User: The target is holo-[acyl-carrier-protein] synthase from Desulfurobacteriaceae.

Target sequence: MLLSCGVDIVSIKRVEKLLERYGDRFIKKVFPEGIEYCYQKRKGELAGCIAARFALKEAIIKALSGIEKKVTLSEIVIIGGGKNLEVKLKNHKEIQLIYSISHEKDYAVAMVNVIKLK

Starting binder: DLVELIRRYLETGSSEIYLAIIDYIFARPADEAEDALEEARAALAGDNSVARQIIYENAKRLIQ

Predicted starting complex, target first:
């Protein structure tokens, strides 16, 4: 059963500026699970990869908040990437997420549908 | 002003504002960021939404 959806759009330049200013501190605080897949991308694609993951976390937060379910950045675990992208929630075992991310030169976008398991 | 940033985030769900909140917190010593967050918590105490709880929890974790 579809419970909610969320969408988010993130400026890649804004993320790039935070990475330039704060570096590893930004990454460790927002992505405690790590961003290993993004380090494997070509130079110049790192900020877009990170921005897409930030958009995905925000889309999930907004979708779950809309149905009164609390989730923090650290409780959303994003691993892998590309066709092997996987999201795990540390809590809310009764729900399944279906999601997609994409980015262009200037923006990253994520969408998520929240589905109740039988 | 952290209070206003959080208020605007709650009204819009904007990632631009969320990133501005992160920038605000990282640009300051931890004690100043903690004081600003507590002031925002007090100023927005009438909002009991899950969204408010989430942004406060995430902001607190950013401070260390």

Advisor: Every structure and outcome here is a model's prediction, with no binding measured.

User: What do the binder mutations L19->T and I54->Y do?

Advisor: The pair underperforms in silico, so the starting binder remains the working design. In helix 2, T19 keeps leucine's contacts with target L18 and F54 but no longer reaches target R14. In helix 4, Y54 meets target I61, S65 and K70, as isoleucine does. Lost nonpolar surface at 19 or extra bulk at 54 could be responsible.

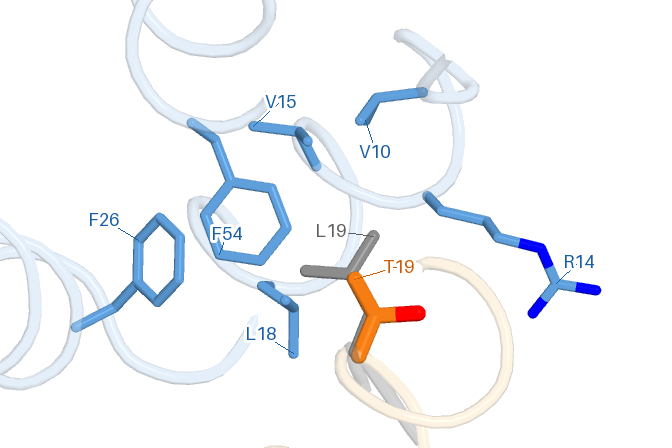
L19->T near target R14, L18 and F54, with the old side chain gray, the new one orange and target residues blue. Only one of the repeated predictions is pictured each time, with dashes for its possible hydrogen bonds; the discussion ignores those that don't recur across predictions.

User: What about I17->V with R61->H?

Advisor: Predicted affinity is higher, and both mutations join the working design. Position 17 in helix 2 has no stable target contact either way. In helix 4, H61 keeps the backbone hydrogen bond to target K29, adds a bond to that residue's backbone and rests against it. That makes histidine the likelier contributor, though the step does not isolate it.

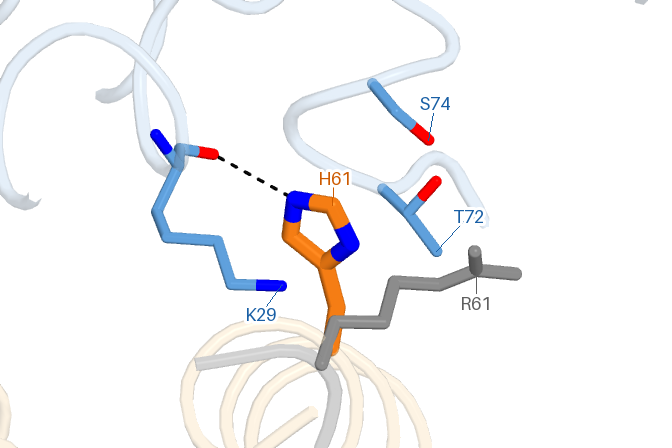
R61->H beside target K29, T72 and S74.

User: And F26->L with L62->A?

Advisor: This scores far below the working design and is dropped. Binder F26 in helix 2 lies against target Y22, R25, F26 and K29, and leucine gives up the lysine contact. Binder L62 in helix 4 grazes target R25, K29 and V30, while alanine brushes only the lysine. Shrinking both side chains may leave this shared patch poorly covered.

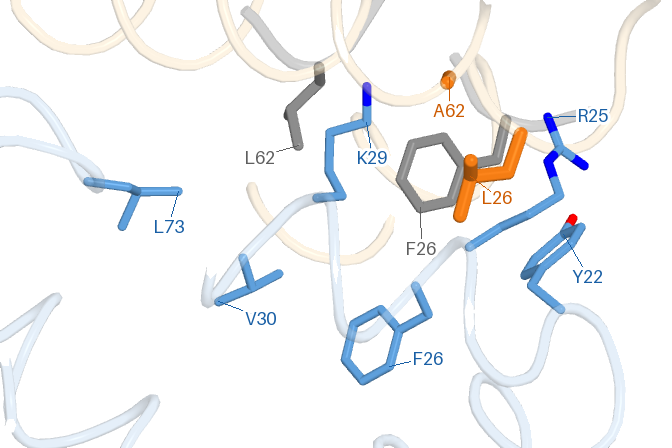
F26->L and L62->A against target Y22, R25, F26, K29 and V30.

User: How do L19->Y and A27->E fare?

Advisor: By the model, this variant is far less likely to bind, and it is discarded. Beforehand, binder L19 nestles among target R14, V15, L18 and F54, while binder A27, also in helix 2, skims target R21 and Y22. The variant cannot be placed reliably on the target, so there are no new contacts to explain the loss.

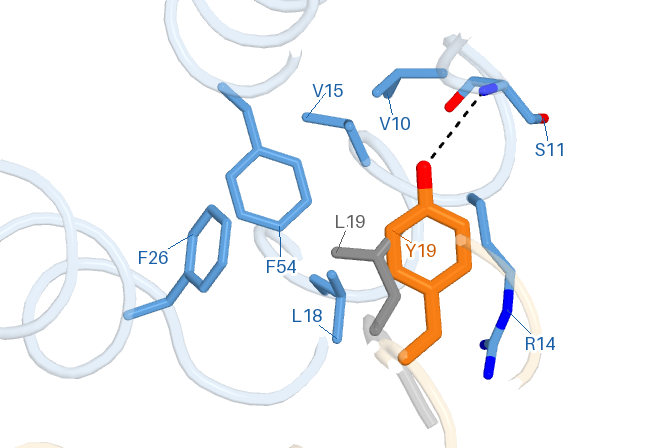
L19->Y among target R14, V15, L18 and F54.

User: What does F26->Y do alone?

Advisor: It is computed to be unfavorable, so phenylalanine stays. Tyrosine still touches target Y22, R25 and F26, but loses the packing against target K29 and the backbone hydrogen bond to target R25. The added hydroxyl may be hard to accommodate there.

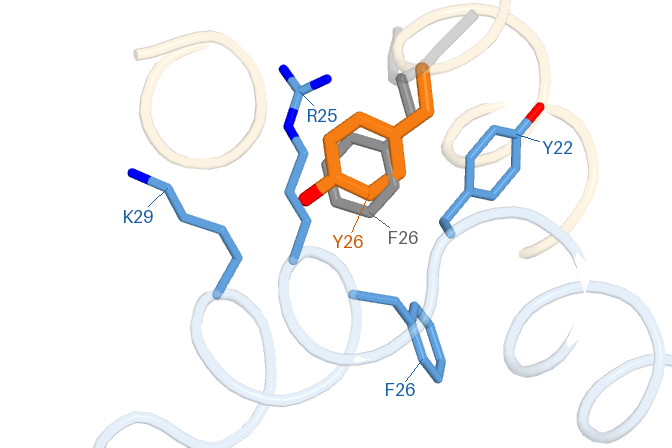
F26->Y beside target Y22, R25, F26 and K29.

User: What happens with A20->G and L62->Y?

Advisor: Predicted affinity is much lower, and neither is kept. Position 20 only grazes target R14 before and after. Y62 turns leucine's glancing contacts into packing against target K29, V30 and L73, so more contact does not guarantee a gain. Glycine may destabilize helix 2, or the ring may crowd the interface.

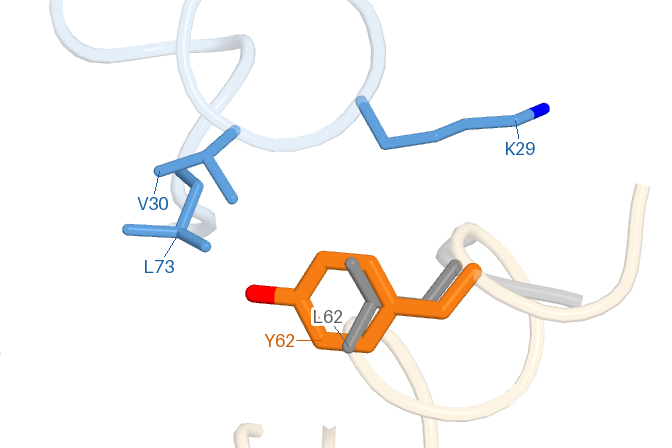
L62->Y near target K29, V30 and L73.

User: And the loop mutations G13->Q and Q64->W?

Advisor: They score below the working design, which stands. Q13 leans on target K62 but lacks glycine's backbone hydrogen bond to it. W64 keeps a backbone bond to target K29 and gains nothing from its ring. Glycine may permit a loop shape that glutamine disfavors, although either mutation could carry the cost.

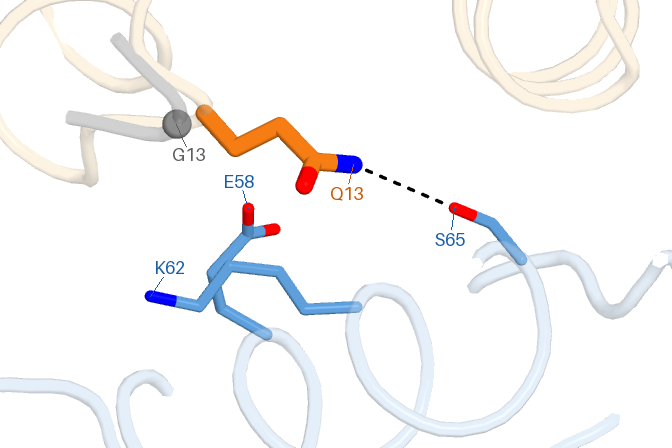
G13->Q near target E58, K62 and S65.

User: What comes of Y18->A with Q53->M?

Advisor: Predicted affinity is about unchanged, and the working design stays as it is. In helix 2, A18 retains tyrosine's contact with target F54 but not with target E58. Position 53 in helix 4 just brushes target K70 either way. The tyrosine ring seems dispensable, unless methionine compensates.

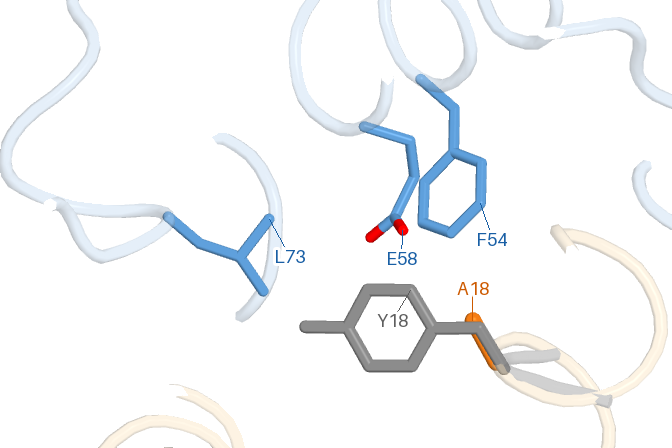
Y18->A facing target F54, E58 and L73.

User: How about F26->E with L62->F?

Advisor: This step underperforms heavily in silico and is set aside. The model finds no dependable bound arrangement, so the new contacts are unknown. A carboxylate plausibly suits the rings of target Y22 and F26 poorly, and phenylalanine may be too bulky where binder L62 skims target K29 and V30.

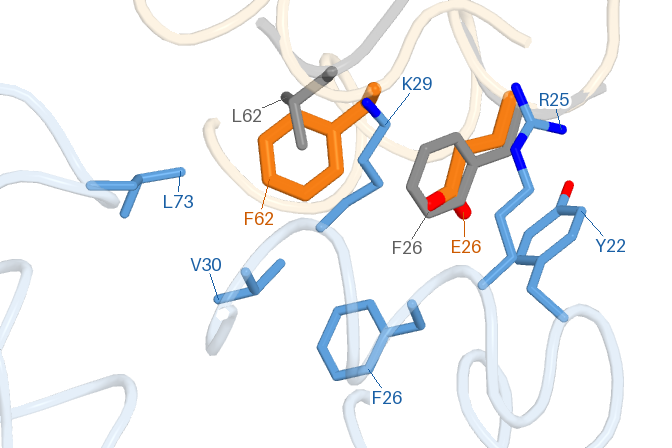
F26->E and L62->F laid onto the earlier design's pose, near target Y22, F26, K29 and V30.

User: And F26->V by itself?

Advisor: Predicted affinity is lower, so it is not adopted. Valine keeps contact with target Y22, R25 and K29 but misses target F26. Its short, branched side chain probably cannot reach that ring, and it is also less suited to a helix.

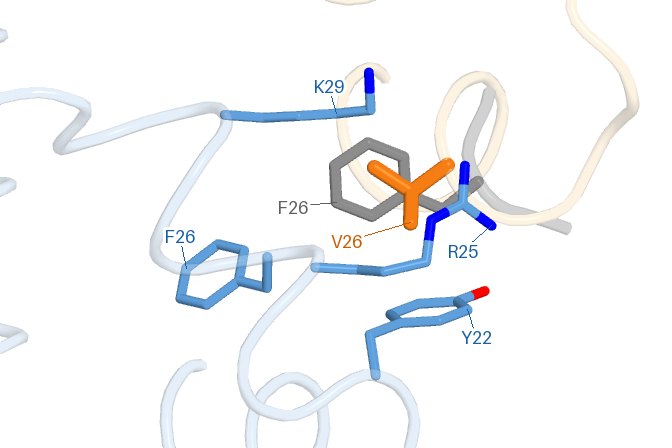
F26->V beside target Y22, R25, F26 and K29.

User: What does N58->D do?

Advisor: It is computed to be favorable and enters the working design. Both residues, in helix 4, sit against target T72 and L73 and hydrogen-bond to the latter's backbone, so the direct contacts do not explain the gain. A charged carboxylate may accept that bond more strongly than an amide does. Elsewhere, binder Y18 now reaches target L73, and binder V50 reaches target S65.

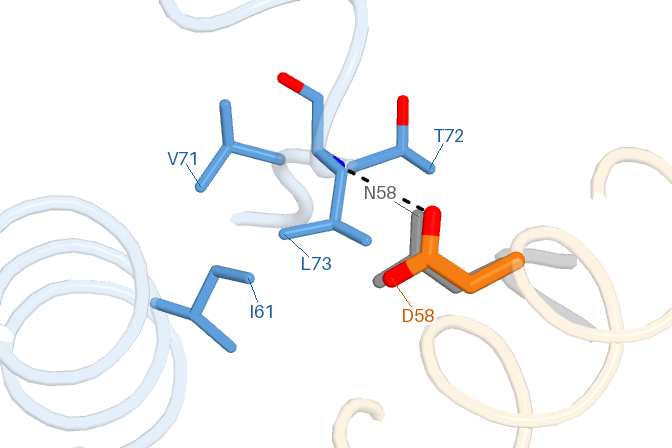
N58->D next to target V71, T72 and L73.

User: What about Y9->I with A27->G?

Advisor: The pair scores far below the working design and is rejected. In helix 1, Y9 hydrogen-bonds to target E58, whereas isoleucine has no hydroxyl and makes no lasting contact. G27 gains a backbone bond to target Y22, which alanine only skims. The lost tyrosine bond, a more flexible helix 2, or both may outweigh that.

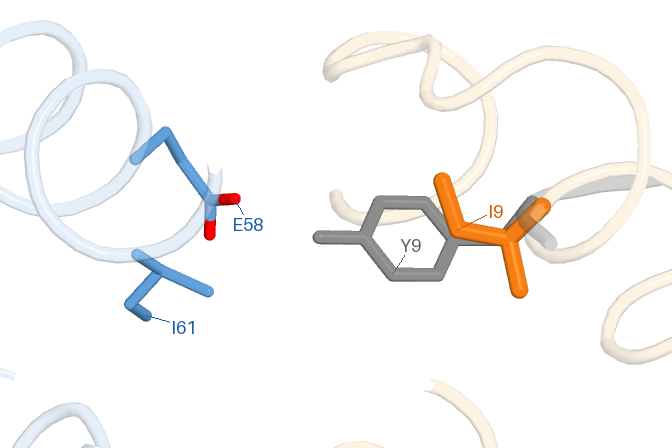
Y9->I near target E58 and I61.

User: How does V50->S fare?

Advisor: The model makes it less likely to bind, so valine remains. V50 in helix 4 rests against target S65, E68 and K70, and serine holds none of these contacts. Even charged side chains have nonpolar stems, which valine probably covers better than a small polar residue can.

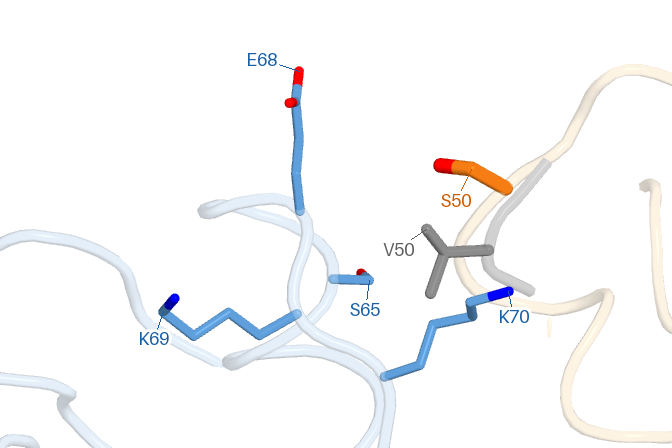
V50->S beside target S65, E68 and K70.

User: And Y18->H with I54->V?

Advisor: Together they outperform the working design in silico, and both are carried forward. H18 keeps tyrosine's contacts with target F54, E58 and L73 and adds a hydrogen bond to the glutamate. V54 keeps isoleucine's contacts with target I61, K70 and V71 and adds target T72. Smaller side chains may let the helices seat more closely, but the credit cannot be divided.

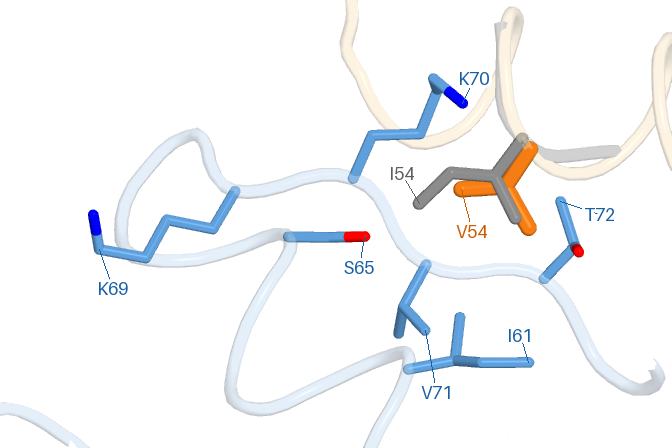
I54->V among target I61, K70, V71 and T72.

User: What does F26->L do on its own?

Advisor: It scores about level with the working design, which keeps phenylalanine. Leucine stops packing against target R25 and K29 but holds the backbone bond and both target rings, Y22 and F26. A fully nonpolar side chain reaching those rings may be enough. This points toward L62->A in the earlier paired loss, though the surrounding design now differs.

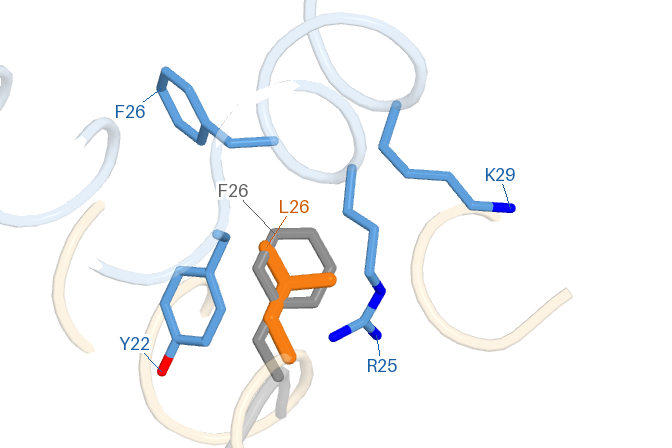
F26->L against target Y22, R25, F26 and K29.

User: What happens with L19->Y and V54->A?

Advisor: They are computed to be strongly unfavorable, and neither is retained. Y19 keeps target R14, L18 and F54, gains target V10 and V15, and loses target F26. A54 loses target I61 and only grazes valine's other partners. Tyrosine may overfill its site, or alanine may leave a gap.

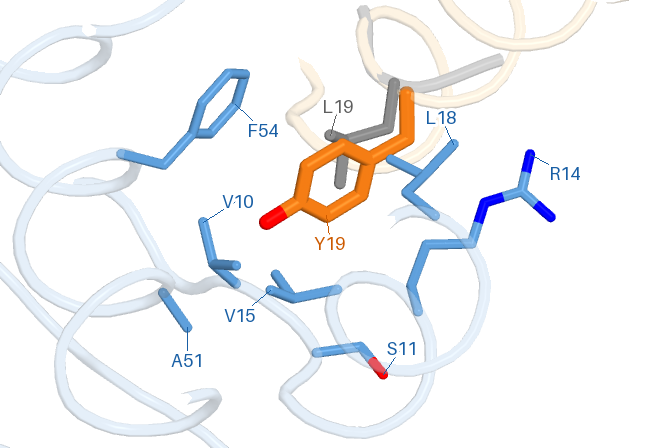
L19->Y among target V10, R14, V15, L18 and F54.

User: And E16->N?

Advisor: Predicted affinity hardly moves, and glutamate stays. In helix 2, N16 still lies against target R14 but trades the salt bridge to it for a hydrogen bond to the backbone of target S11. The two polar interactions may roughly balance.

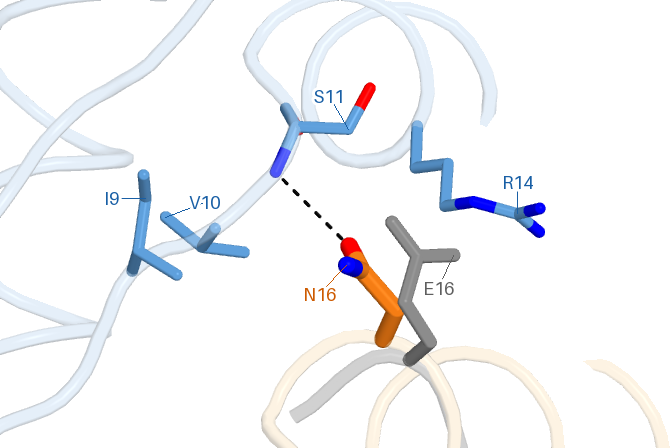
E16->N near target S11 and R14.

User: Which design is best overall?

Advisor: The working design carrying I17->V, Y18->H, I54->V, N58->D and R61->H scores far above the start, with a confidently predicted interface.

Final binder: DLVELIRRYLETGSSEVHLAIIDYIFARPADEAEDALEEARAALAGDNSVARQVIYEDAKHLIQ

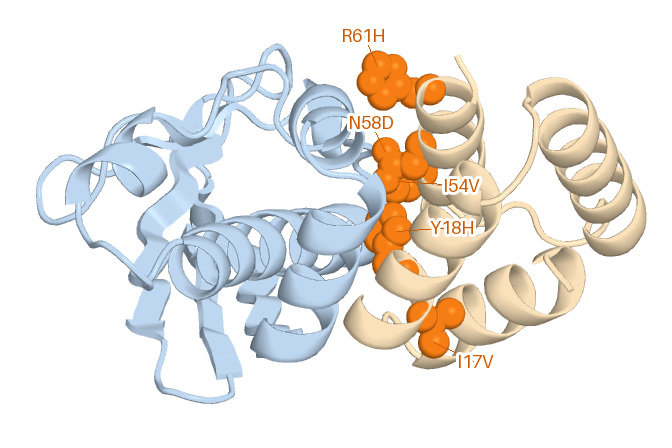
The whole final complex, with the target pale blue, the binder pale orange and side chains that differ from the start as orange spheres.

User: What does this target want from a binder?

Advisor: The predictions favor a nonpolar face on helix 2, where binder L19, I22 and F26 cover target L18, Y22, F26 and F54. Binder position 26 accepts phenylalanine or leucine, while tyrosine and valine fare worse. On helix 4, they favor compact nonpolar side chains at 50 and 54, against the target surface around I61, S65 and K70.

Among polar contacts, the clearest preference is aspartate at 58, bonding to the backbone of target L73. Histidines at 18 and 61, bonding to target E58 and K29 respectively, each belong to a favorable pair. The modelled interface also links binder Y9 to target E58, binder G13 to target K62, binder S15 to target D8, and binder D23 to target R21 and Y22. Binder position 16 takes glutamate or asparagine.

The predictions argue against serine at 50. From paired mutations only, they also caution against replacing binder Y9, G13, L19 or L62, putting glutamate at 26, using alanine or tyrosine at 54, and introducing glycine into helix 2.